Engineer: The target is the FAD-binding FR-type domain of Arabidopsis thaliana nitrate reductase [NADH] 1.

Target sequence: REKIPVRLIEKTSISHDVRKFRFALPSEDQQLGLPVGKHVFVCANINDKLCLRAYTPTSAIDAVGHIDLVVKVYFKDVHPRFPNGGLMSQHLDSLPIGSMIDIKGPLGHIEYK

Starting minibinder: GPSIDEQIQEFFDLYAAFAEANGLDPEDPDAVLAFVRVINADPNSKMVVEVETREQLAALVDLYREYQ

Computed backbone of the complex, before any changes:
Amino acid sequence: REKIPVRLIEKTSISHDVRKFRFALPSEDQQLGLPVGKHVFVCANINDKLCLRAYTPTSAIDAVGHIDLVVKVYFKDVHPRFPNGGLMSQHLDSLPIGSMIDIKGPLGHIEYK
Amino acid sequence: GPSIDEQIQEFFDLYAAFAEANGLDPEDPDAVLAFVRVINADPNSKMVVEVETREQLAALVDLYREYQ
């Protein structure tokens, strides 16, 4: 149940509302070890609340030193039933390069090579 | 203040009590969704949990199991 601090090192716009985020793991030699089809929880303090949201990483299972998330950003005032949009996705989109977030995985096998 | 891990543990302790009080199976995705809706609607809660899909609900049940 250990949280893993990760650093945003790359943000790429795939489309107007889809981003690829690359996060550096604490060590360049570290692998996430996440089984295929499993997820991590991104944890962030947003508006004085702890926000949790699950994402399935898109990086290769053998990727070393990083994890990649492809995230659809749910902007404010785009979806009539969700006028405030997505809390976590907008937070991630707002992050400058170098920002830290925490990841927890209920099924994450965090391994070092 | 409490750590992220302590906050998640407290969330699931409250969830377990909610499930018991309402006769719900705490490993049922619909039970966890019901609790998430209560927490997200409460302006005094110190947590918010975003779930949109059945896959994300299943992930949350897996996380619940880790905190048991």
């Amino acid at each position: 149940r250990e949280k893993i601090p990760v650093r945003l090192i790359e943000k790429t716009s795939i489309s107007h509302d889809v981003r690829k985020f690359r996060f550096a793991l604490p060590s360049e030699d570290q692998q996430l070890g996440l089984p295929v089809g499993k997820h991590v929880f991104v944890c962030a303090n947003i508006n004085d609340k702890l926000c949790l949201r699950a994402y399935t990483p898109t990086s290769a299972i053998d990727a070393v030193g990083h994890i990649d998330l492809v995230v659809k950003v749910y902007f404010k005032d785009v979806h009539p039933r969700f006028p405030n949009g997505g809390l976590m996705s907008q937070h991630l989109d707002s992050l400058p390069i170098g920002s830290m977030i925490d990841i927890k995985g209920p099924l994450g096998h965090i391994e070092y090579k | 203040g409490p750590s992220i891990d302590e906050q998640i543990q407290e969330f699931f302790d409250l969830y377990a009590a909610f499930a018991e009080a309402n006769g719900l199976d705490p490993e049922d995705p619909d039970a966890v969704l019901a609790f998430v809706r209560v927490i997200n609607a409460d302006p005094n809660s110190k947590m918010v949990v975003e779930v949109e899909t059945r896959e994300q609900l299943a992930a949350l049940v897996d996380l619940y199991r880790e905190y048991q």

Analyst: Every structure and binding effect here is a computed prediction, not a measurement.

Engineer: What do p.Ile4Leu and p.Glu50Ile together do to affinity?

Analyst: They are predicted to reduce it sharply. The binder's loop residue Glu50 forms a salt bridge with target Arg53 and hydrogen bonds to the backbone of target Leu87 and Met88; isoleucine loses these. In helix 1, Leu4 still packs on target Cys43 and Leu50. The lost polar bonds are the likelier cause, though the edits come together.

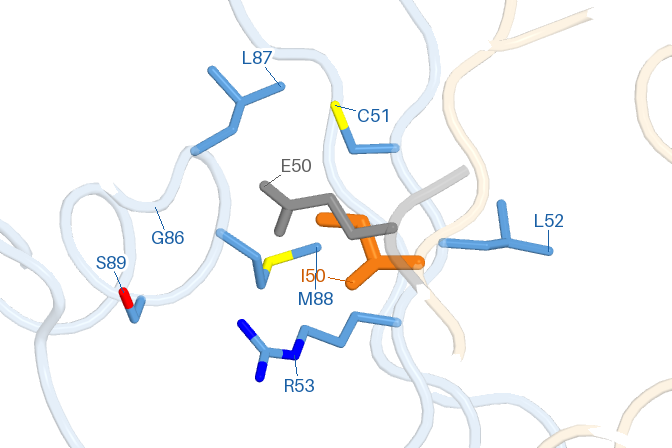
p.Glu50Ile near target Arg53, Leu87 and Met88, with the old side chain gray, the new one orange and target residues blue. The close-ups each come from a single predicted structure, whose polar contacts are dashed; the text goes by what most predictions agree on, which may be fewer bonds.

Engineer: Is the candidate with p.Leu60Ile and p.Val61Ile a weaker or stronger partner?

Analyst: Stronger, the prediction says, so it becomes the baseline. In helix 3, binder residue 60 packs on target Phe41 before and after, and residue 61 has no steady contact either way. The contacts don't explain the gain.

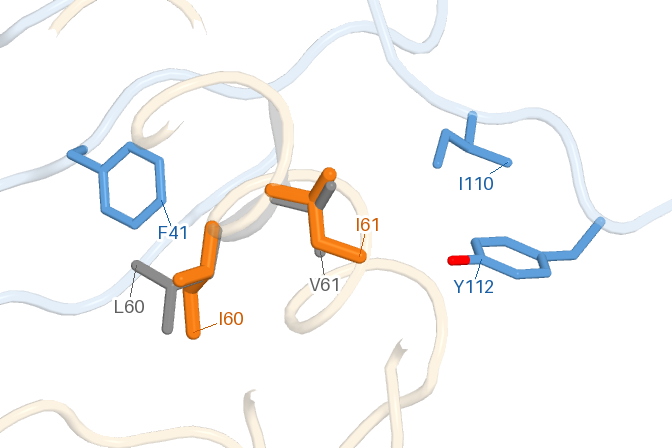
p.Leu60Ile and p.Val61Ile, with target Phe41, Ile110 and Tyr112.

Engineer: Would the binder bind better or worse after p.Glu52Phe?

Analyst: Worse, as modelled. This loop position trades its salt bridge with target Arg53 for packing on that arginine and on target Tyr74, Phe82 and Gly86. The charge pairing seems worth more than the added surface.

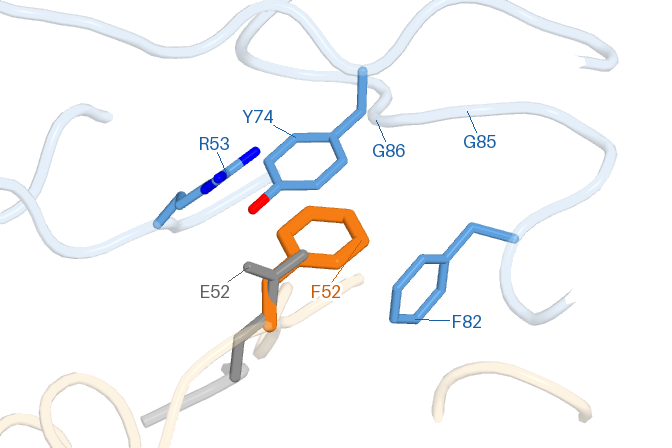
p.Glu52Phe among target Arg53, Tyr74, Phe82 and Gly86.

Engineer: Is p.Ala59Ile something I'd regret ordering?

Analyst: Probably; predicted binding gets much worse. The binder's Ala59, in helix 3, rests against target His39 and Phe41. Isoleucine keeps both and reaches target Ala54, but its branched bulk may crowd a spot where a methyl group fits.

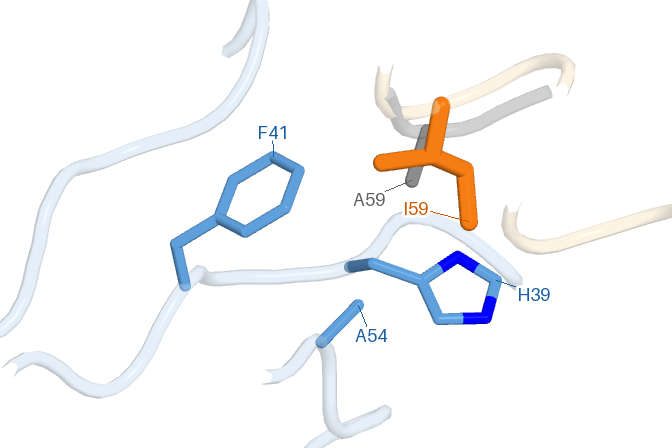
p.Ala59Ile beside target His39, Phe41 and Ala54.

Engineer: p.Ile4Leu with p.Lys46Leu: good idea or bad?

Analyst: Bad; computed binding drops. Binder residue 4 shifts one contact from target Asp102 to Lys104, while loop residue 46 keeps its backbone hydrogen bond with target Leu50. Such small changes give no clear reason, and neither edit can be singled out.

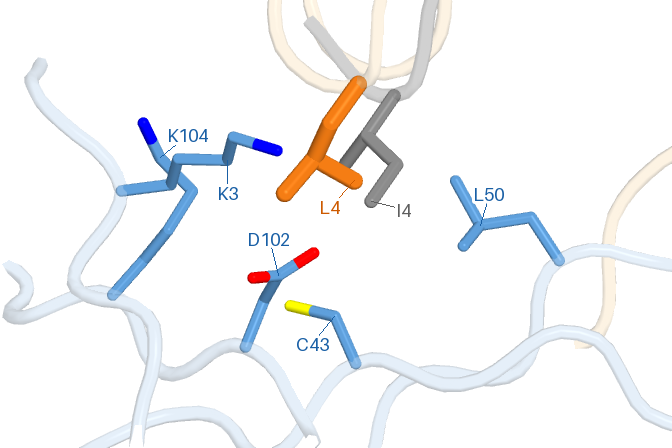
p.Ile4Leu with target Cys43, Leu50, Asp102 and Lys104.

Engineer: Would p.Phe35His plus p.Thr53Ser be a gain or a loss?

Analyst: A predicted gain, and both edits join the baseline. Neither binder position, 35 in helix 2 or 53 in the loop, touches the target steadily before or after. Elsewhere, binder Val48 regains packing on target Cys51 and binder Gln9 loses a hydrogen bond to target Arg1. Any benefit is presumably indirect.

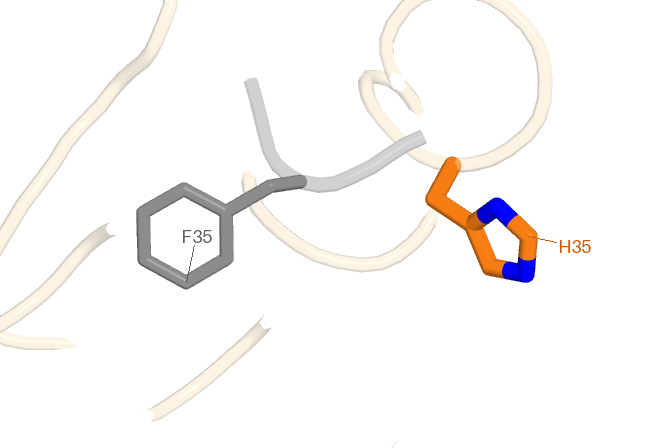
p.Phe35His, with the old binder laid onto the new pose and no target residue close enough to draw.

Engineer: What happens to affinity with p.Glu50Asp and p.Glu55Lys?

Analyst: It is expected to fall steeply, and the candidate has no reliable placement on the target. In the baseline, binder Glu50 bonds to the backbone of target Leu87 and Met88, while Glu55 in helix 3 only grazes target His39. Shortening one and reversing the other's charge could each contribute.

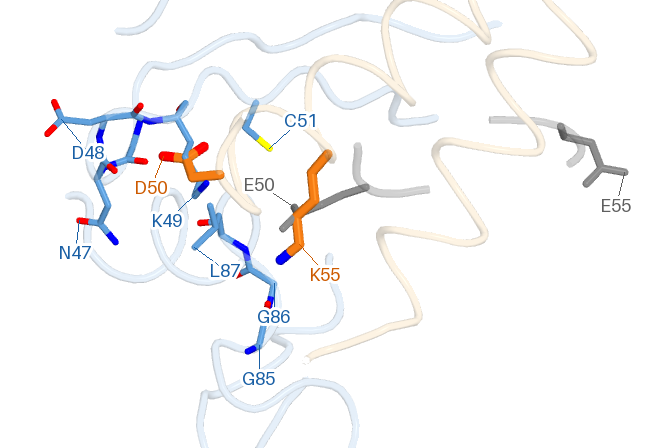
p.Glu50Asp and p.Glu55Lys laid onto the earlier pose, with target Lys49, Cys51, Gly86 and Leu87.

Engineer: Do p.Gln56Met and p.Tyr67Asn make a weaker or stronger partner?

Analyst: Far weaker, by the prediction. The binder's Gln56, in helix 3, hydrogen bonds to target Arg53 and the backbone of target Ala54, whereas methionine merely packs on the arginine. Binder residue 67 loses just a faint touch on target Lys104, so I suspect the missing hydrogen bonds, without being able to separate the edits.

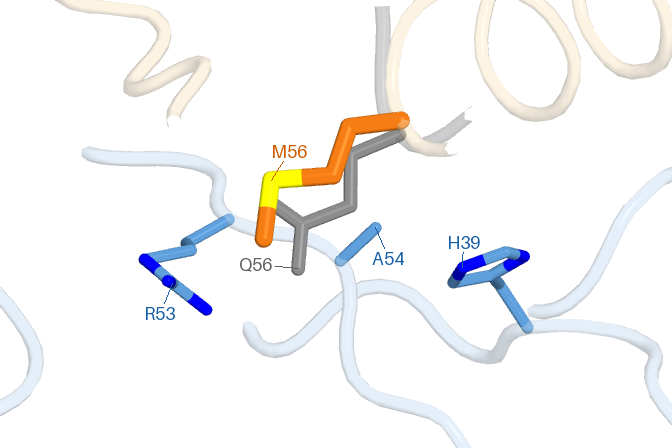
p.Gln56Met beside target His39, Arg53 and Ala54.

Engineer: Is binding better or worse after p.Asp42Glu and p.Ser45Glu?

Analyst: Much worse in the model, which finds no convincing bound arrangement. Both original binder residues hydrogen bond to target Lys49 through their backbones. Short polar side chains often stabilize turns, so glutamates might disturb the loop shape that presents those bonds.

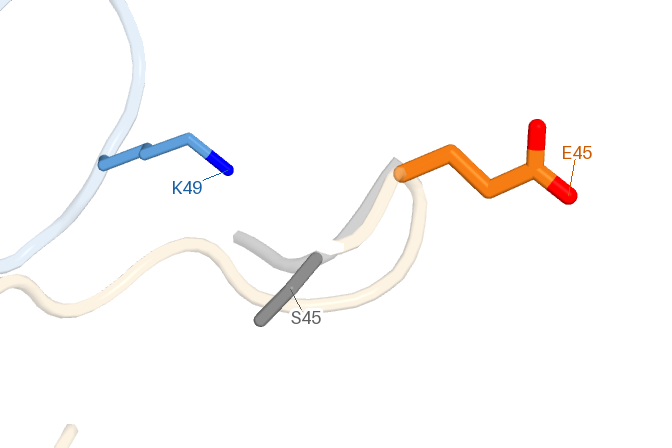
p.Ser45Glu laid onto the earlier pose, near target Lys49.

Engineer: Would I regret ordering p.Glu55Phe with p.Leu63Glu?

Analyst: Probably, since predicted binding is far poorer. Binder Phe55 gains packing on target His39, Ala54 and Tyr55. Further along helix 3, Leu63 packs on target Phe41 and Leu52, and glutamate keeps only Phe41. A charge on that hydrophobic patch is plausibly costly, though Phe55 may share the blame.

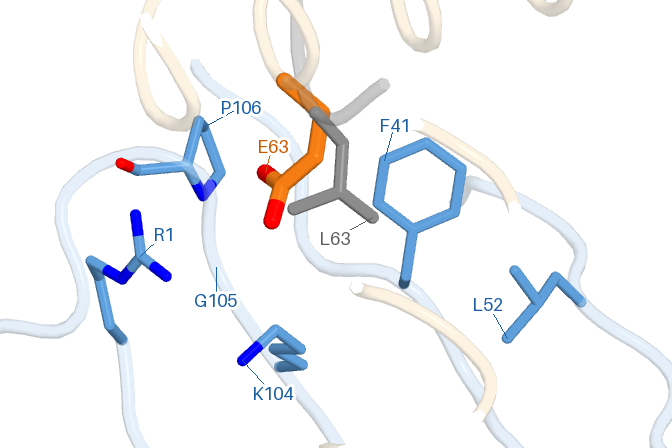
p.Leu63Glu with target Phe41, Leu52 and Lys104.

Engineer: And p.Leu63Trp: good idea or bad?

Analyst: Bad; modelled binding drops a long way. Tryptophan keeps target Phe41 and reaches target Lys104 but, like glutamate, loses target Leu52. That suggests the site needs leucine's shape as well as its hydrophobicity.

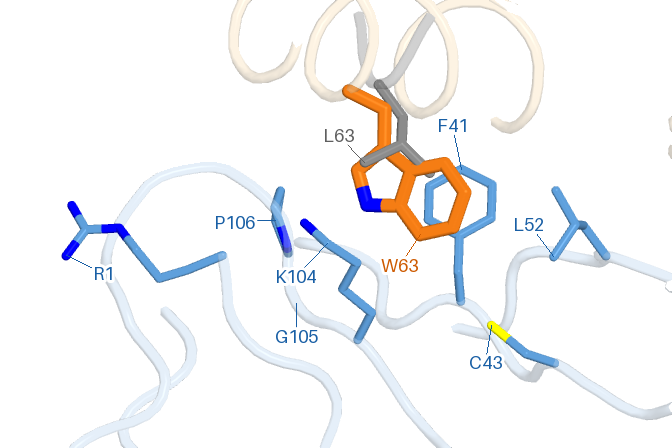
p.Leu63Trp with target Phe41, Leu52 and Lys104.

Engineer: Is p.Phe11Met a gain or a loss?

Analyst: A computed loss. From helix 1, the binder's Phe11 covers target Leu50 and Leu52, while methionine only brushes Leu52. The broad, rigid ring probably covers these leucines better than a flexible chain can.

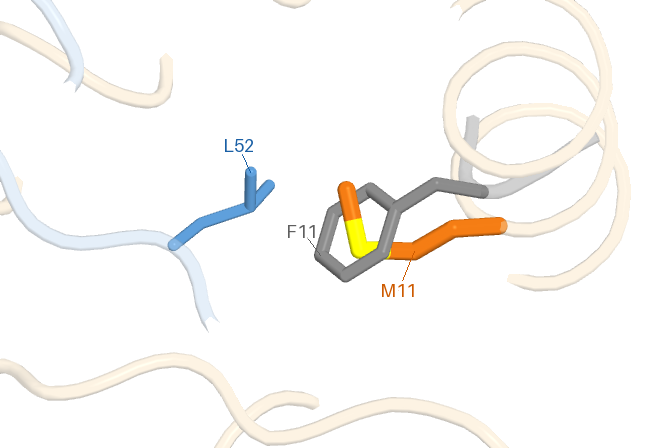
p.Phe11Met near target Leu52, with the old binder laid onto the new pose.

Engineer: What does p.Gln56Glu do to affinity?

Analyst: It raises predicted affinity and is carried into the baseline. Glutamate has glutamine's reach and keeps the hydrogen bond to the target's Ala54 backbone, while the hydrogen bond with target Arg53 becomes a salt bridge. That added charge pairing likely helps. Elsewhere, binder Lys46 gains a salt bridge with target Asp48, and binder Glu50 loses its bond to target Met88.

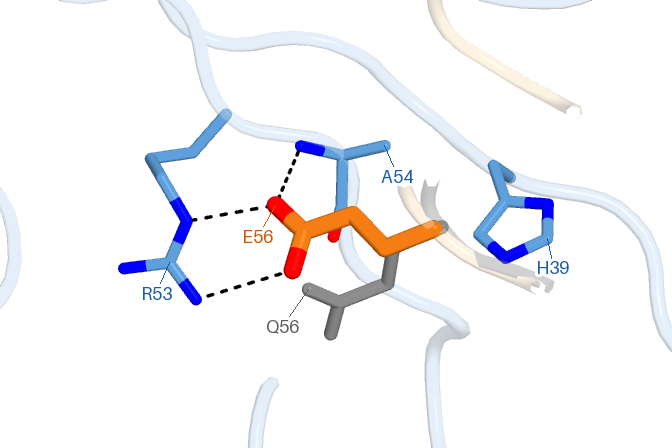
p.Gln56Glu beside target His39, Arg53 and Ala54.

Engineer: Is the p.Pro43Tyr and p.Glu52Trp candidate weaker or stronger?

Analyst: Far weaker in the prediction, with no dependable docking. In the baseline, binder Pro43 hardly meets target Lys49, but binder Glu52 pairs with target Arg53 and hydrogen bonds to target Tyr74. Tryptophan removes that charge, as phenylalanine does, and losing proline may also loosen the loop.

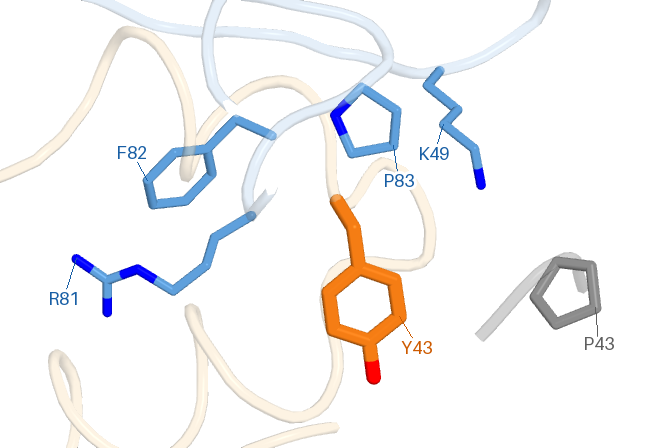
p.Pro43Tyr laid onto the earlier pose, near target Lys49, Arg81 and Phe82.

Engineer: Would it bind better or worse after p.Val48Ala and p.Glu50Asp?

Analyst: Much worse, as computed. Alanine retains backbone pairing with the target strand but loses valine's packing on target Lys49, Cys51 and Leu87. Binder Asp50 still bonds to the target's Leu87 backbone and forms a salt bridge with target Arg53. The lost packing looks the likelier cause, although both aspartate candidates fare badly.

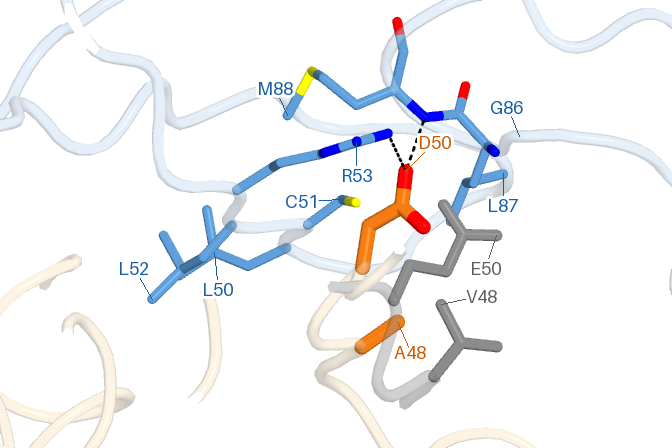
p.Val48Ala and p.Glu50Asp with target Cys51, Arg53, Leu87 and Met88.

Engineer: Is p.Glu56Asn an order I'd regret?

Analyst: Probably; expected binding gets worse. Shorter and neutral, asparagine only skims target Arg53 and Ala54, losing the salt bridge and the backbone hydrogen bond. This position appears to need both reach and a good hydrogen bond acceptor.

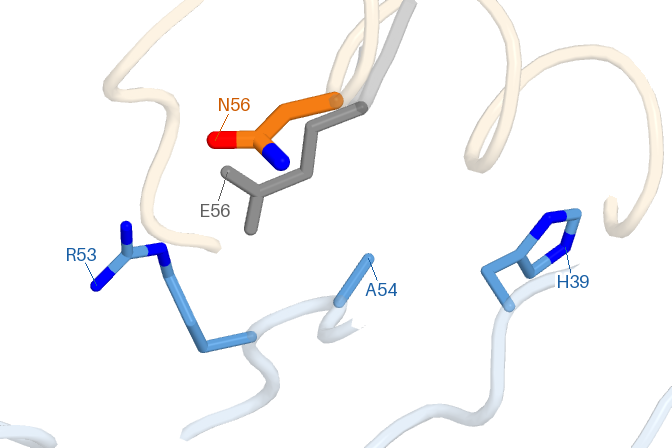
p.Glu56Asn beside target His39, Arg53 and Ala54.

Engineer: Which design comes out best overall?

Analyst: The one carrying p.Phe35His, p.Thr53Ser, p.Gln56Glu, p.Leu60Ile and p.Val61Ile. It is predicted to bind far better than the start, with a confidently modelled interface.

Final sequence: GPSIDEQIQEFFDLYAAFAEANGLDPEDPDAVLAHVRVINADPNSKMVVEVESREELAAIIDLYREYQ

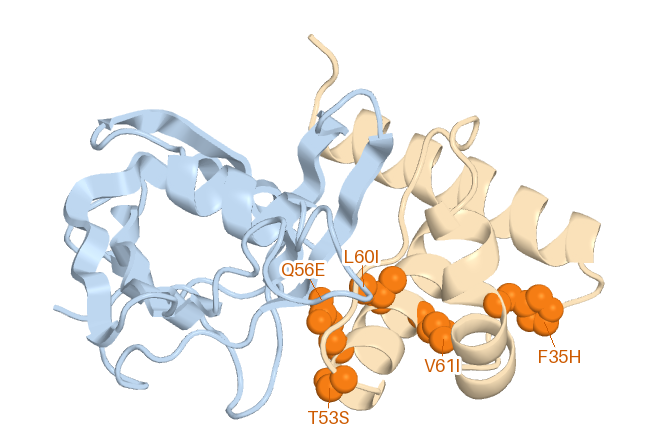
The whole final complex, target pale blue and binder pale orange, with side chains that differ from the start as orange spheres.

Engineer: So what does this target want from a binder?

Analyst: The predictions favor a loop that hydrogen bonds along the target strand from Lys49 to Arg53, with binder Val48 packing alongside and Glu50 reaching the target's Leu87 backbone. They favor glutamates at binder positions 52 and 56 to pair with target Arg53. On the hydrophobic patch of target Phe41, Leu50 and Leu52, they favor a close fit from the binder: an aromatic ring at 11, tiny alanine at 59, isoleucine at 60 and leucine at 63.

They disfavor extra bulk at binder positions 59 and 63, hydrophobic replacements for those glutamates and a shorter, neutral side chain at 56. On the weaker evidence of paired edits, also avoid shrinking binder residues 48 and 50 or altering the turn from 42 to 45.